Side-chain choices for a nanobody against a Photorhabdus luminescens protein

This site asks a binder to cover exposed hydrophobic side chains while accommodating the charges and backbone groups mixed in among them, across a helix, a loop and a strand. The target is a protein sequence from Photorhabdus luminescens subsp. laumondii TTO1, listed under genome segment 12/17, and the binder is a 121-residue nanobody. All the structures and effects here are computed predictions, plausible but untested by experiment.

Target sequence: MAFLVKADRTTKEVFAEDFPANKGMEGEFDVQDLTNFVGGYLEMVTLRPPLNINGKEYCYMLCDEDGKRKEYPVNYIACEYLVGSHLVGSDFVVGDVVFLERHEIS

Starting nanobody: EVQLVESGGGLVQPGGSLRLSCAASGFTISNYALAWYRQAPGKGRELVAGILSNGFPAYADSVKGRFTISRDNAKNTLYLQMNSLRPEDTAVYYCAAFEVLPLDTPGEEHWGQGTLVTVSS

Backbone model:
Amino acid sequence: MAFLVKADRTTKEVFAEDFPANKGMEGEFDVQDLTNFVGGYLEMVTLRPPLNINGKEYCYMLCDEDGKRKEYPVNYIACEYLVGSHLVGSDFVVGDVVFLERHEIS
Amino acid sequence: EVQLVESGGGLVQPGGSLRLSCAASGFTISNYALAWYRQAPGKGRELVAGILSNGFPAYADSVKGRFTISRDNAKNTLYLQMNSLRPEDTAVYYCAAFEVLPLDTPGEEHWGQGTLVTVSS
């Protein structure tokens, strides 16, 4: 189950099986569906350590690599999830992002 | 009634300092990310500085090293210390609060009315 965190401060649980063109392994997202969530060319950030949200372990965050150039709004919810371990010495996250479990992308 | 009220703006010479305050009422800021935005004449509103609920700050490149954002949750107040002011810092400064809520819950967003900062010799 992937976790979509939007810059308008809404969140949504999303499942690969809910998308009609699921061509991957069970629970894997297709690249086009991931691109649609974030609205641009994907940048994948490996989360070390993995982020725990509601008992699930998220290993990756996907975002638009051009989000700052496109002047996307700050994603305060995503920043709050990442604080302390992933934002030290870096700028805020912008635009919509999706958190993925280890098996949800190959 | 929910309000954010900015104060501390005014006219200052280049190189001077100002301290902006933003008093929140009708809600508690502890569950909010807070920010200062500014809007100069003929320009869009831009982020100046933000501060997360745990106190982690971030700054626009144009103000790094000159401005300091802080929050005092006990006083329900956000601050911006502005040092080494330049004419390009002239703008209306807005306080904003962005609620951080659990899954599938839209957070509230609150804005102040703005306070004018003019940097001119």

Numbering runs sequentially along each chain and follows no antibody scheme. Every mutation is in the binder, and each round is compared with the parent, meaning the best design so far.

Round 1 is L103V, in CDR3. Predicted binding by this variant resembles that of the parent. Leucine rests against target F3 and N54, and valine reaches both too, so the extra carbon seems to add little.

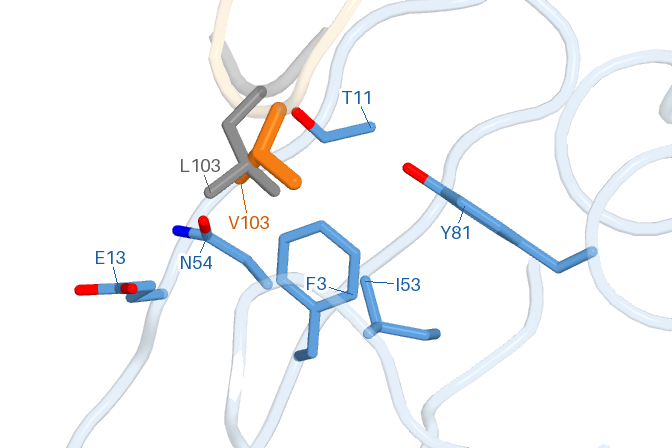
L103V near target F3, T11, E13, I53, N54 and Y81, with the old side chain gray, the new one orange and target residues blue. Dashes in these pictures mark polar contacts in a single prediction; the description keeps to bonds found in a majority of the models.

Round 2 is L52V, in CDR2. Here's the takeaway: modelled binding deteriorates sharply. Leucine sits against target C79, E80, V83 and F92, whereas the valine variant cannot be placed reliably on the target. The shorter, beta-branched side chain probably fails to fill this spot on the helix.

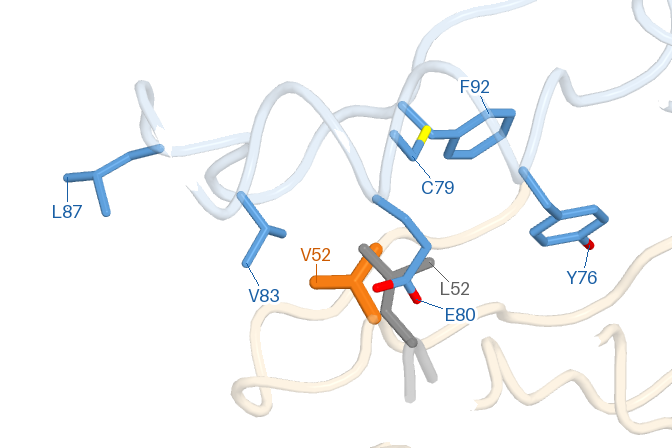
L52V with target Y76, C79, E80, V83, L87 and F92.

Round 3 is E99D, in CDR3. My read is a probable gain in predicted affinity. Glutamate only grazes target R9 and I77, while aspartate comes with a backbone hydrogen bond to R9. Binder V100 also picks up target Y76, though binder D104 loses its backbone hydrogen bond to target T11. Since the charge is unchanged, I suspect the shorter side chain lets the loop settle better. E99D is carried forward.

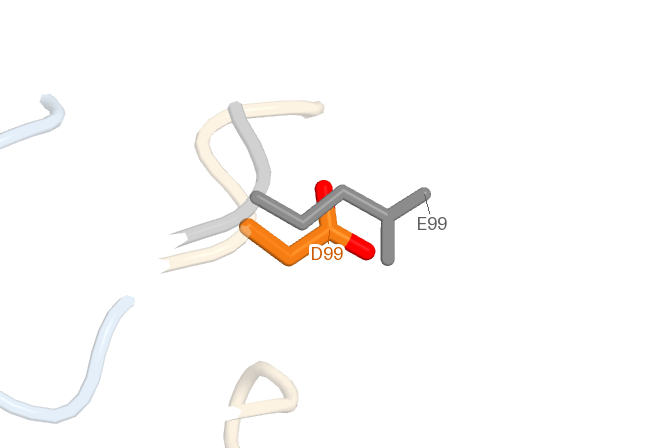
E99D, with no target residue near enough to draw.

Round 4 is A58M, in CDR2. Its computed binding surpasses the parent's. Alanine touches only target F92, and methionine extends to Y76 and C79 as well. The neighbors rearrange: binder L47 takes over contact with target F92 from binder L52 and F56, while binder F56 and Y59 meet target S90. A larger hydrophobic side chain plausibly fills space that alanine leaves empty. A58M joins the parent.

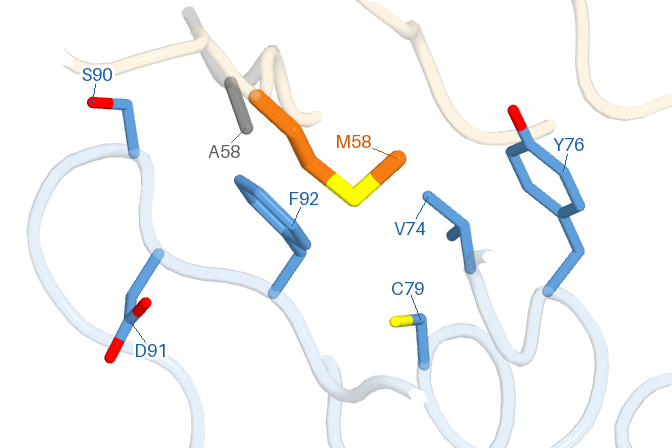
A58M among target V74, Y76, C79, S90, D91 and F92.

Round 5 is P57T/D99E, changing CDR2 and restoring the CDR3 glutamate. The upshot is that predicted binding deteriorates badly. Either residue at binder position 57 only brushes the target loop, and E99 keeps the backbone hydrogen bond to target R9. However, binder V100 leaves target Y76 and I77, and binder L103 loses its backbone pairing with target T11. New contacts from binder L103 to target F3 and binder E108 to target R9 apparently don't compensate. A shifted CDR3 or the loss of proline's rigidity could be responsible, and this pair doesn't separate them.

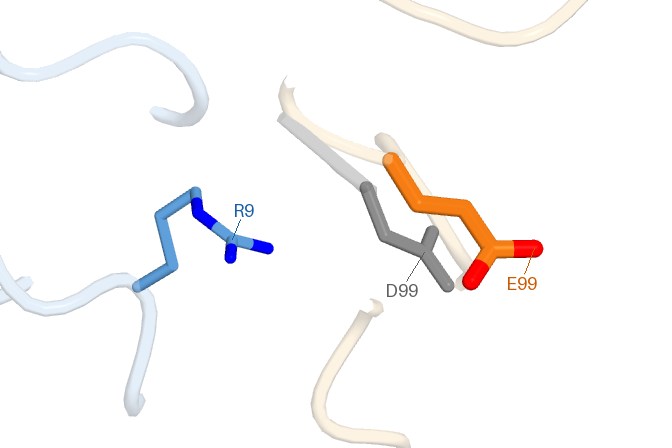
The D99E mutation beside target R9.

Round 6 is S53T, in CDR2. I read this as probably no real difference in modelled affinity. Threonine preserves serine's backbone and side-chain hydrogen bonds to target E80 and adds some packing against it, evidently too little to matter. The parent keeps serine.

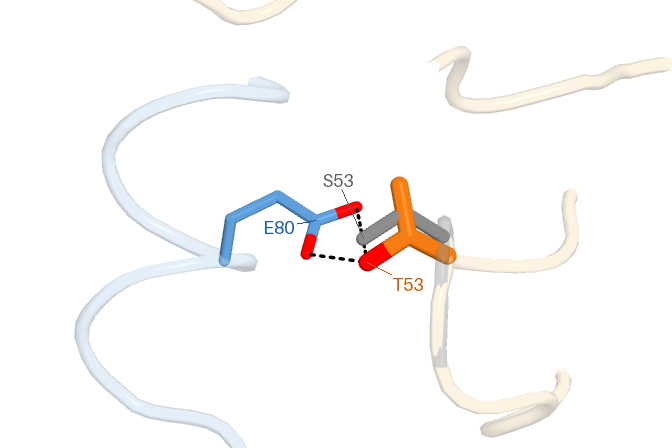
S53T beside target E80.

Round 7 is S53T/F56Y, both in CDR2. Binding by this variant is predicted to surpass that of the parent. T53 behaves as before. Phenylalanine at 56 lies against target V83, L87, G89 and S90. Tyrosine keeps all but G89 and adds hydrogen bonds to the target backbone at V88, S90 and D91. Because S53T alone is neutral, F56Y likely supplies the gain: its ring still covers the hydrophobic residues while its hydroxyl satisfies exposed backbone groups. Both mutations are carried forward.

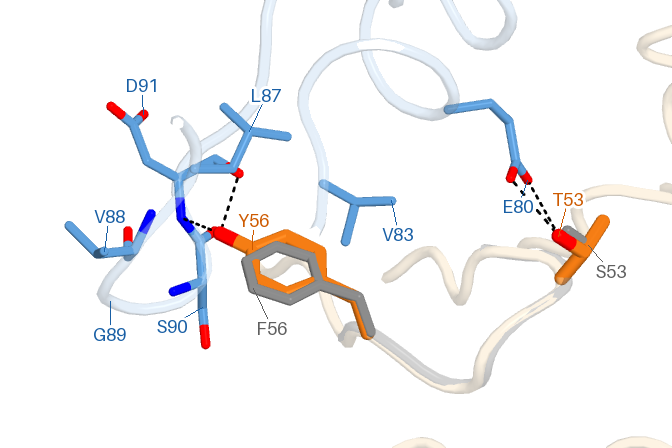
S53T/F56Y with target E80, V83 and the loop from L87 to D91.

Round 8 is T53I. The takeaway here is that computed binding holds steady. Isoleucine gives up the side-chain hydrogen bond to target E80 but retains the backbone bond and the packing, and binder P102 loses touch with target Y81. The hydroxyl at 53 looks dispensable, although the parent stays as it is.

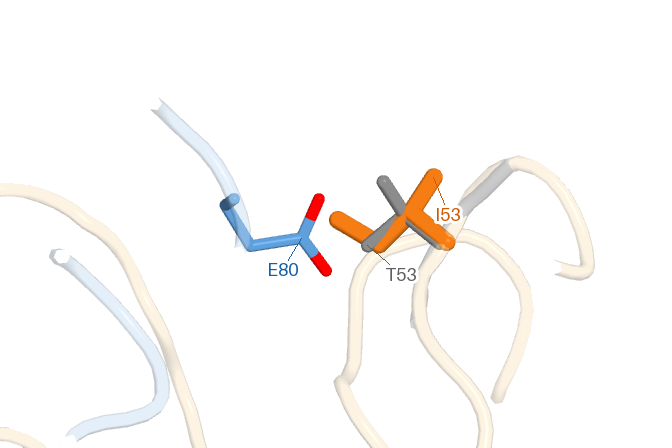
T53I beside target E80.

Round 9 is L101V, in CDR3. I'd expect no real difference in affinity. Leucine only skims target R9 and I77, and valine makes no lasting contact, so there seems to be little to lose.

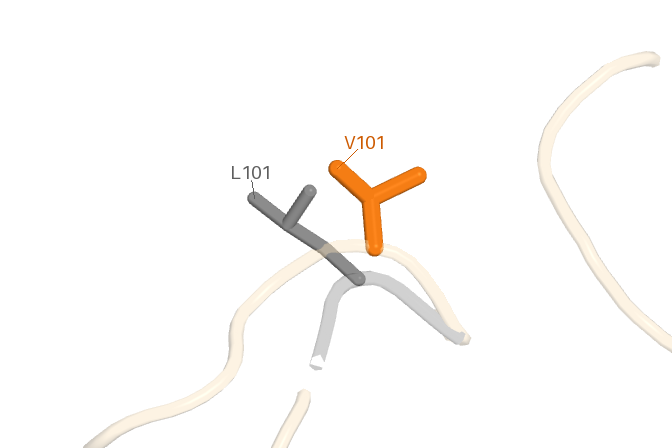
L101V, with no target residue within drawing range.

Round 10 is E109W, in CDR3. Its predicted binding trails the parent's. Glutamate forms a salt bridge with target R9, which tryptophan trades for contact with target Y76. Binder P57 gains a backbone hydrogen bond to target S90 and binder F98 reaches target I77, but binder P102, L103 and P106 lose contacts with target T10 and T11. The cost could come from the missing charge, from a bulky ring displacing CDR3, or from both.

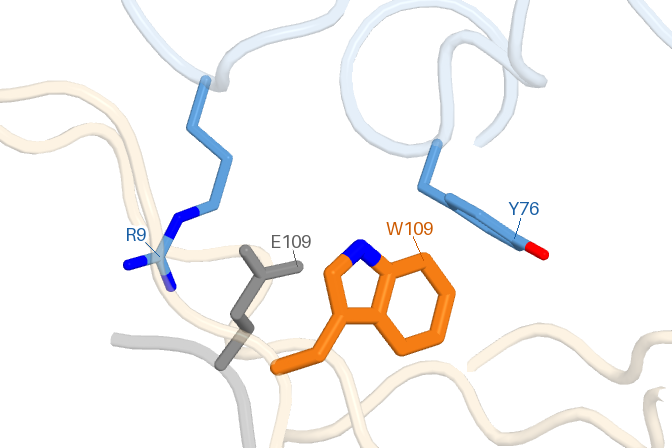
E109W with target R9 and Y76.

Round 11 is V100Y, in CDR3. In short, modelled binding deteriorates. Valine nestles against target Y76, I77 and E80, while tyrosine keeps only I77 and E80. Binder D99 also loses its backbone hydrogen bond to target R9, and binder P102 comes off target Y81. The ring is probably too large to sit where valine does.

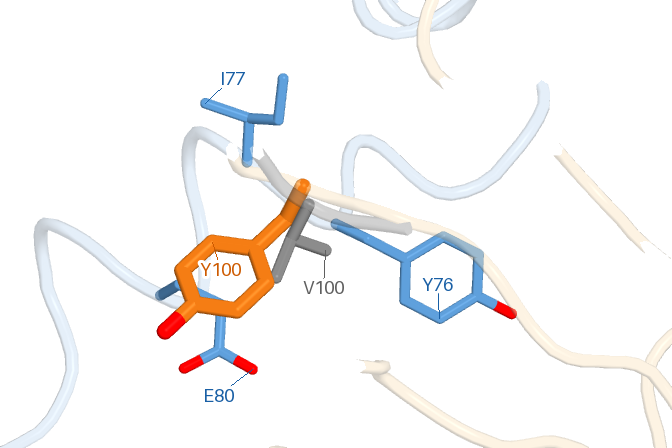
V100Y with target Y76, I77 and E80.

Round 12 is L52E. Here's my read: probably a large loss in predicted affinity. Leucine's contacts with target C79, E80 and V83 give way to a complex with no dependable arrangement. Burying a carboxylate on a largely nonpolar patch is costly, and the target's own E80 would likely repel it.

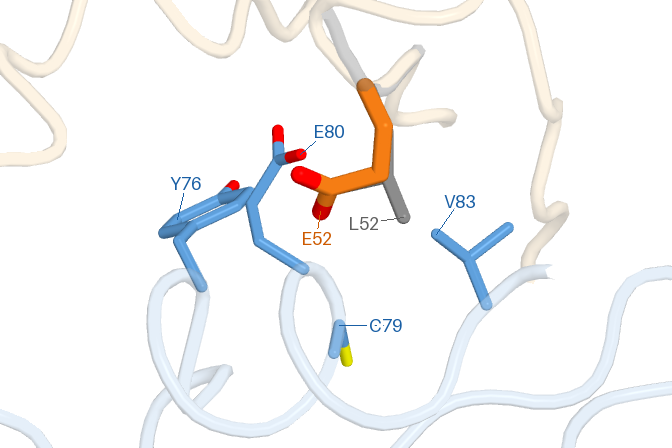
L52E, laid onto the earlier design's pose, with target Y76, C79, E80 and V83.

Round 13 is L52I/T53H. Computed binding by this pair falls behind the parent's. I52 still touches target C79, E80 and V83, and H53 keeps threonine's types of contact with E80. Elsewhere, binder N54 loses target V83, binder P102 loses target Y81, and binder K64 gains a hydrogen bond to the backbone of target G89. These contacts don't clearly explain the decline, and neither mutation can be singled out.

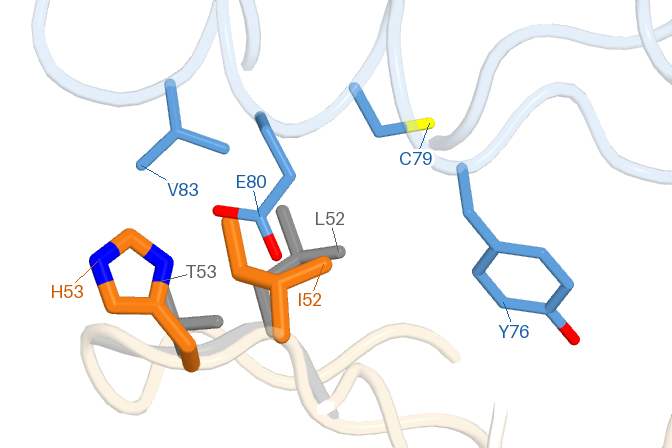
L52I/T53H with target Y76, C79, E80 and V83.

Round 14 is L52N. The takeaway is that predicted binding deteriorates severely. Where leucine covers target C79, E80 and V83, asparagine yields no trustworthy bound structure. It is uncharged and close to leucine in size, which suggests that this position needs hydrophobic character as well as reach.

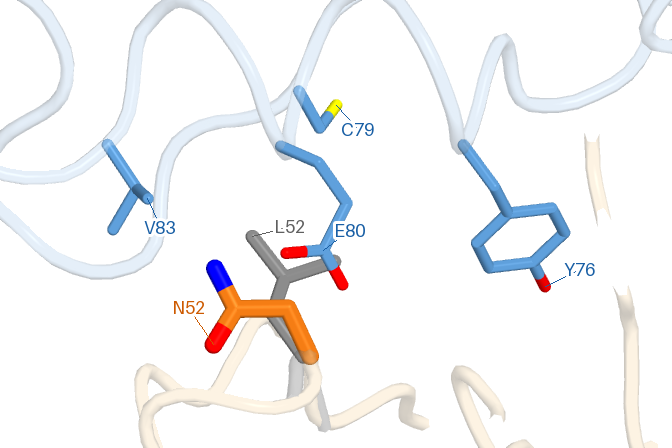
L52N, superimposed on the earlier design's pose, with target Y76, C79, E80 and V83.

Round 15 is M58L/E109L. My read is probably no real change in computed affinity. L58 keeps target F92 but drops Y76 and C79, and L109 replaces the salt bridge to target R9 with a glancing contact. Binder P57 gains a backbone hydrogen bond to target S90 as binder Y59 leaves it, and binder P102 and L103 lose contacts with target T11. Unless the mutations offset each other, neither methionine's reach nor the salt bridge is essential, which points toward bulk as the trouble with E109W. The parent retains M58 and E109.

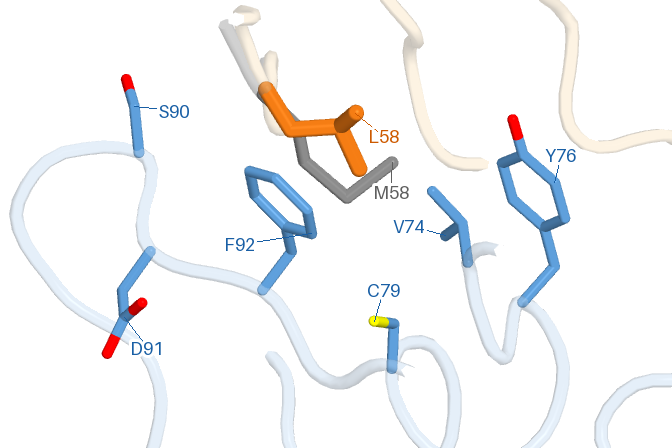
The M58L mutation among target V74, Y76, C79, S90, D91 and F92.

Round 16 is P102L, in CDR3. Modelled binding by this variant is much like the parent's. Proline has a backbone hydrogen bond to target T11 and lies against T11, I77 and Y81, yet leucine holds no consistent contact. The contacts don't explain why that costs so little.

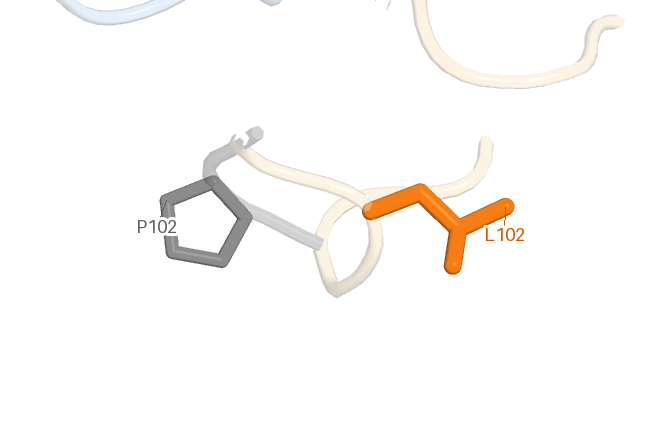
P102L, with the old binder laid onto the new pose and no target residue close enough to draw.

Round 17 is A33K, in CDR1. Here's the upshot: expected binding deteriorates steeply. Alanine sits directly against target Y76, and with lysine no convincing docked arrangement emerges. There is probably no room for a long side chain here, particularly one whose charge needs water.

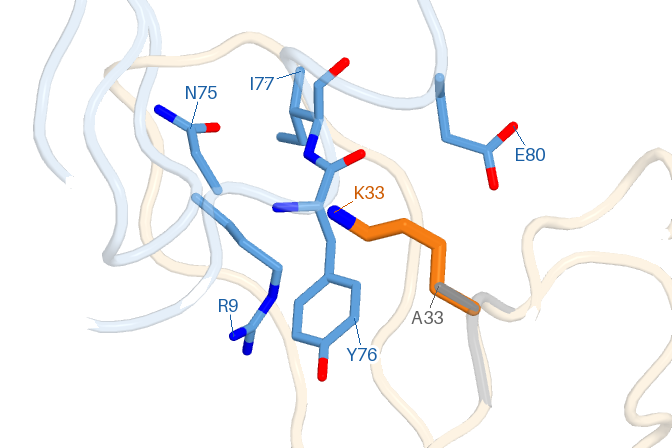
A33K, laid onto the earlier design's pose, with target R9, N75, Y76, I77 and E80.

Round 18 is V100H/P106K, both in CDR3. I read this as a probable loss in predicted affinity. H100 keeps target E80 but loses Y76 and I77, and K106 exchanges proline's contact with target T10 for a faint one with target D8. Binder P102 leaves target Y81, and binder L103 loses its backbone pairing with target T11. This echoes V100Y, though P106K may share the blame.

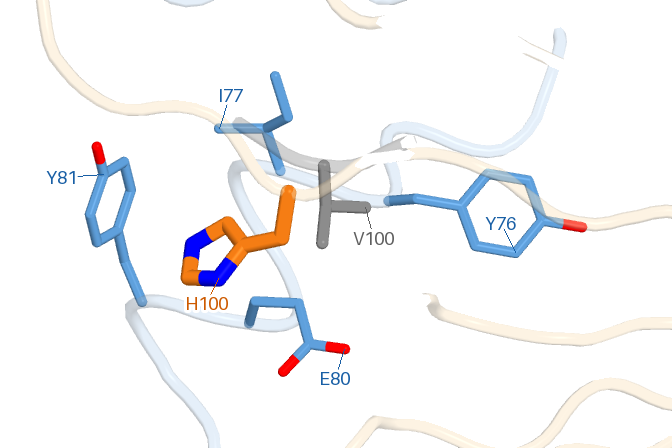
The V100H mutation with target Y76, I77, E80 and Y81.

Round 19 is L101F. Its predicted binding resembles the parent's. Leucine's marginal contacts with target R9 and I77 disappear, and phenylalanine finds no stable partner. Binder G107 gains a backbone pairing with target R9 as binder D99 loses its bond there, and binder Y59 and P102 slip off target S90 and Y81, respectively. As with valine, the side chain at 101 seems to matter little.

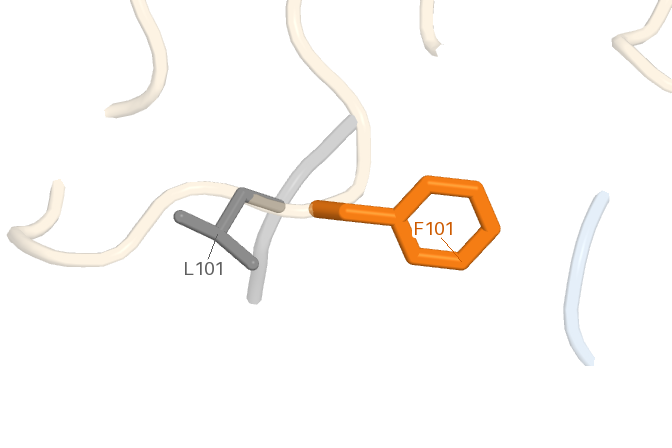
L101F, with no target residue near enough to show.

The best design overall is the round 7 variant, which carries S53T/F56Y/A58M/E99D. It is predicted to bind far better than the starting nanobody, with moderate confidence in the modelled interface.

Final nanobody: EVQLVESGGGLVQPGGSLRLSCAASGFTISNYALAWYRQAPGKGRELVAGILTNGYPMYADSVKGRFTISRDNAKNTLYLQMNSLRPEDTAVYYCAAFDVLPLDTPGEEHWGQGTLVTVSS

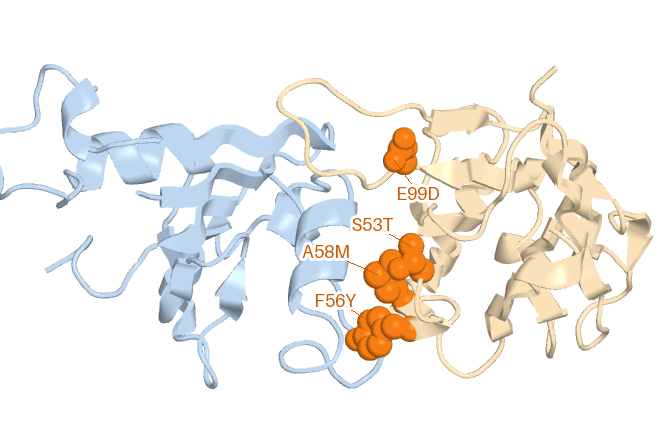
The whole final complex, with the target pale blue, the binder pale orange and the side chains that differ from the start as orange spheres.

So what does this target want? The predictions favor closely fitted hydrophobic side chains against its helix: a small binder A33 on target Y76, binder L52 on target C79, E80 and V83, and a compact binder V100 on target Y76 and I77. Binder Y37 and F98 also engage target Y76, although neither is varied here. Toward the target loop, they favor tyrosine at binder position 56, for both packing and hydrogen bonds to the backbone, and a sizable hydrophobic residue at 58, either methionine or possibly leucine. Near target R9, they favor aspartate over glutamate at binder position 99.

Binder positions 53, 101, 102 and 103 tolerate the single mutations tried. The changes the predictions argue against are shortening L52 or making it polar or charged, putting lysine at 33, and placing bulky rings at 100 or 109.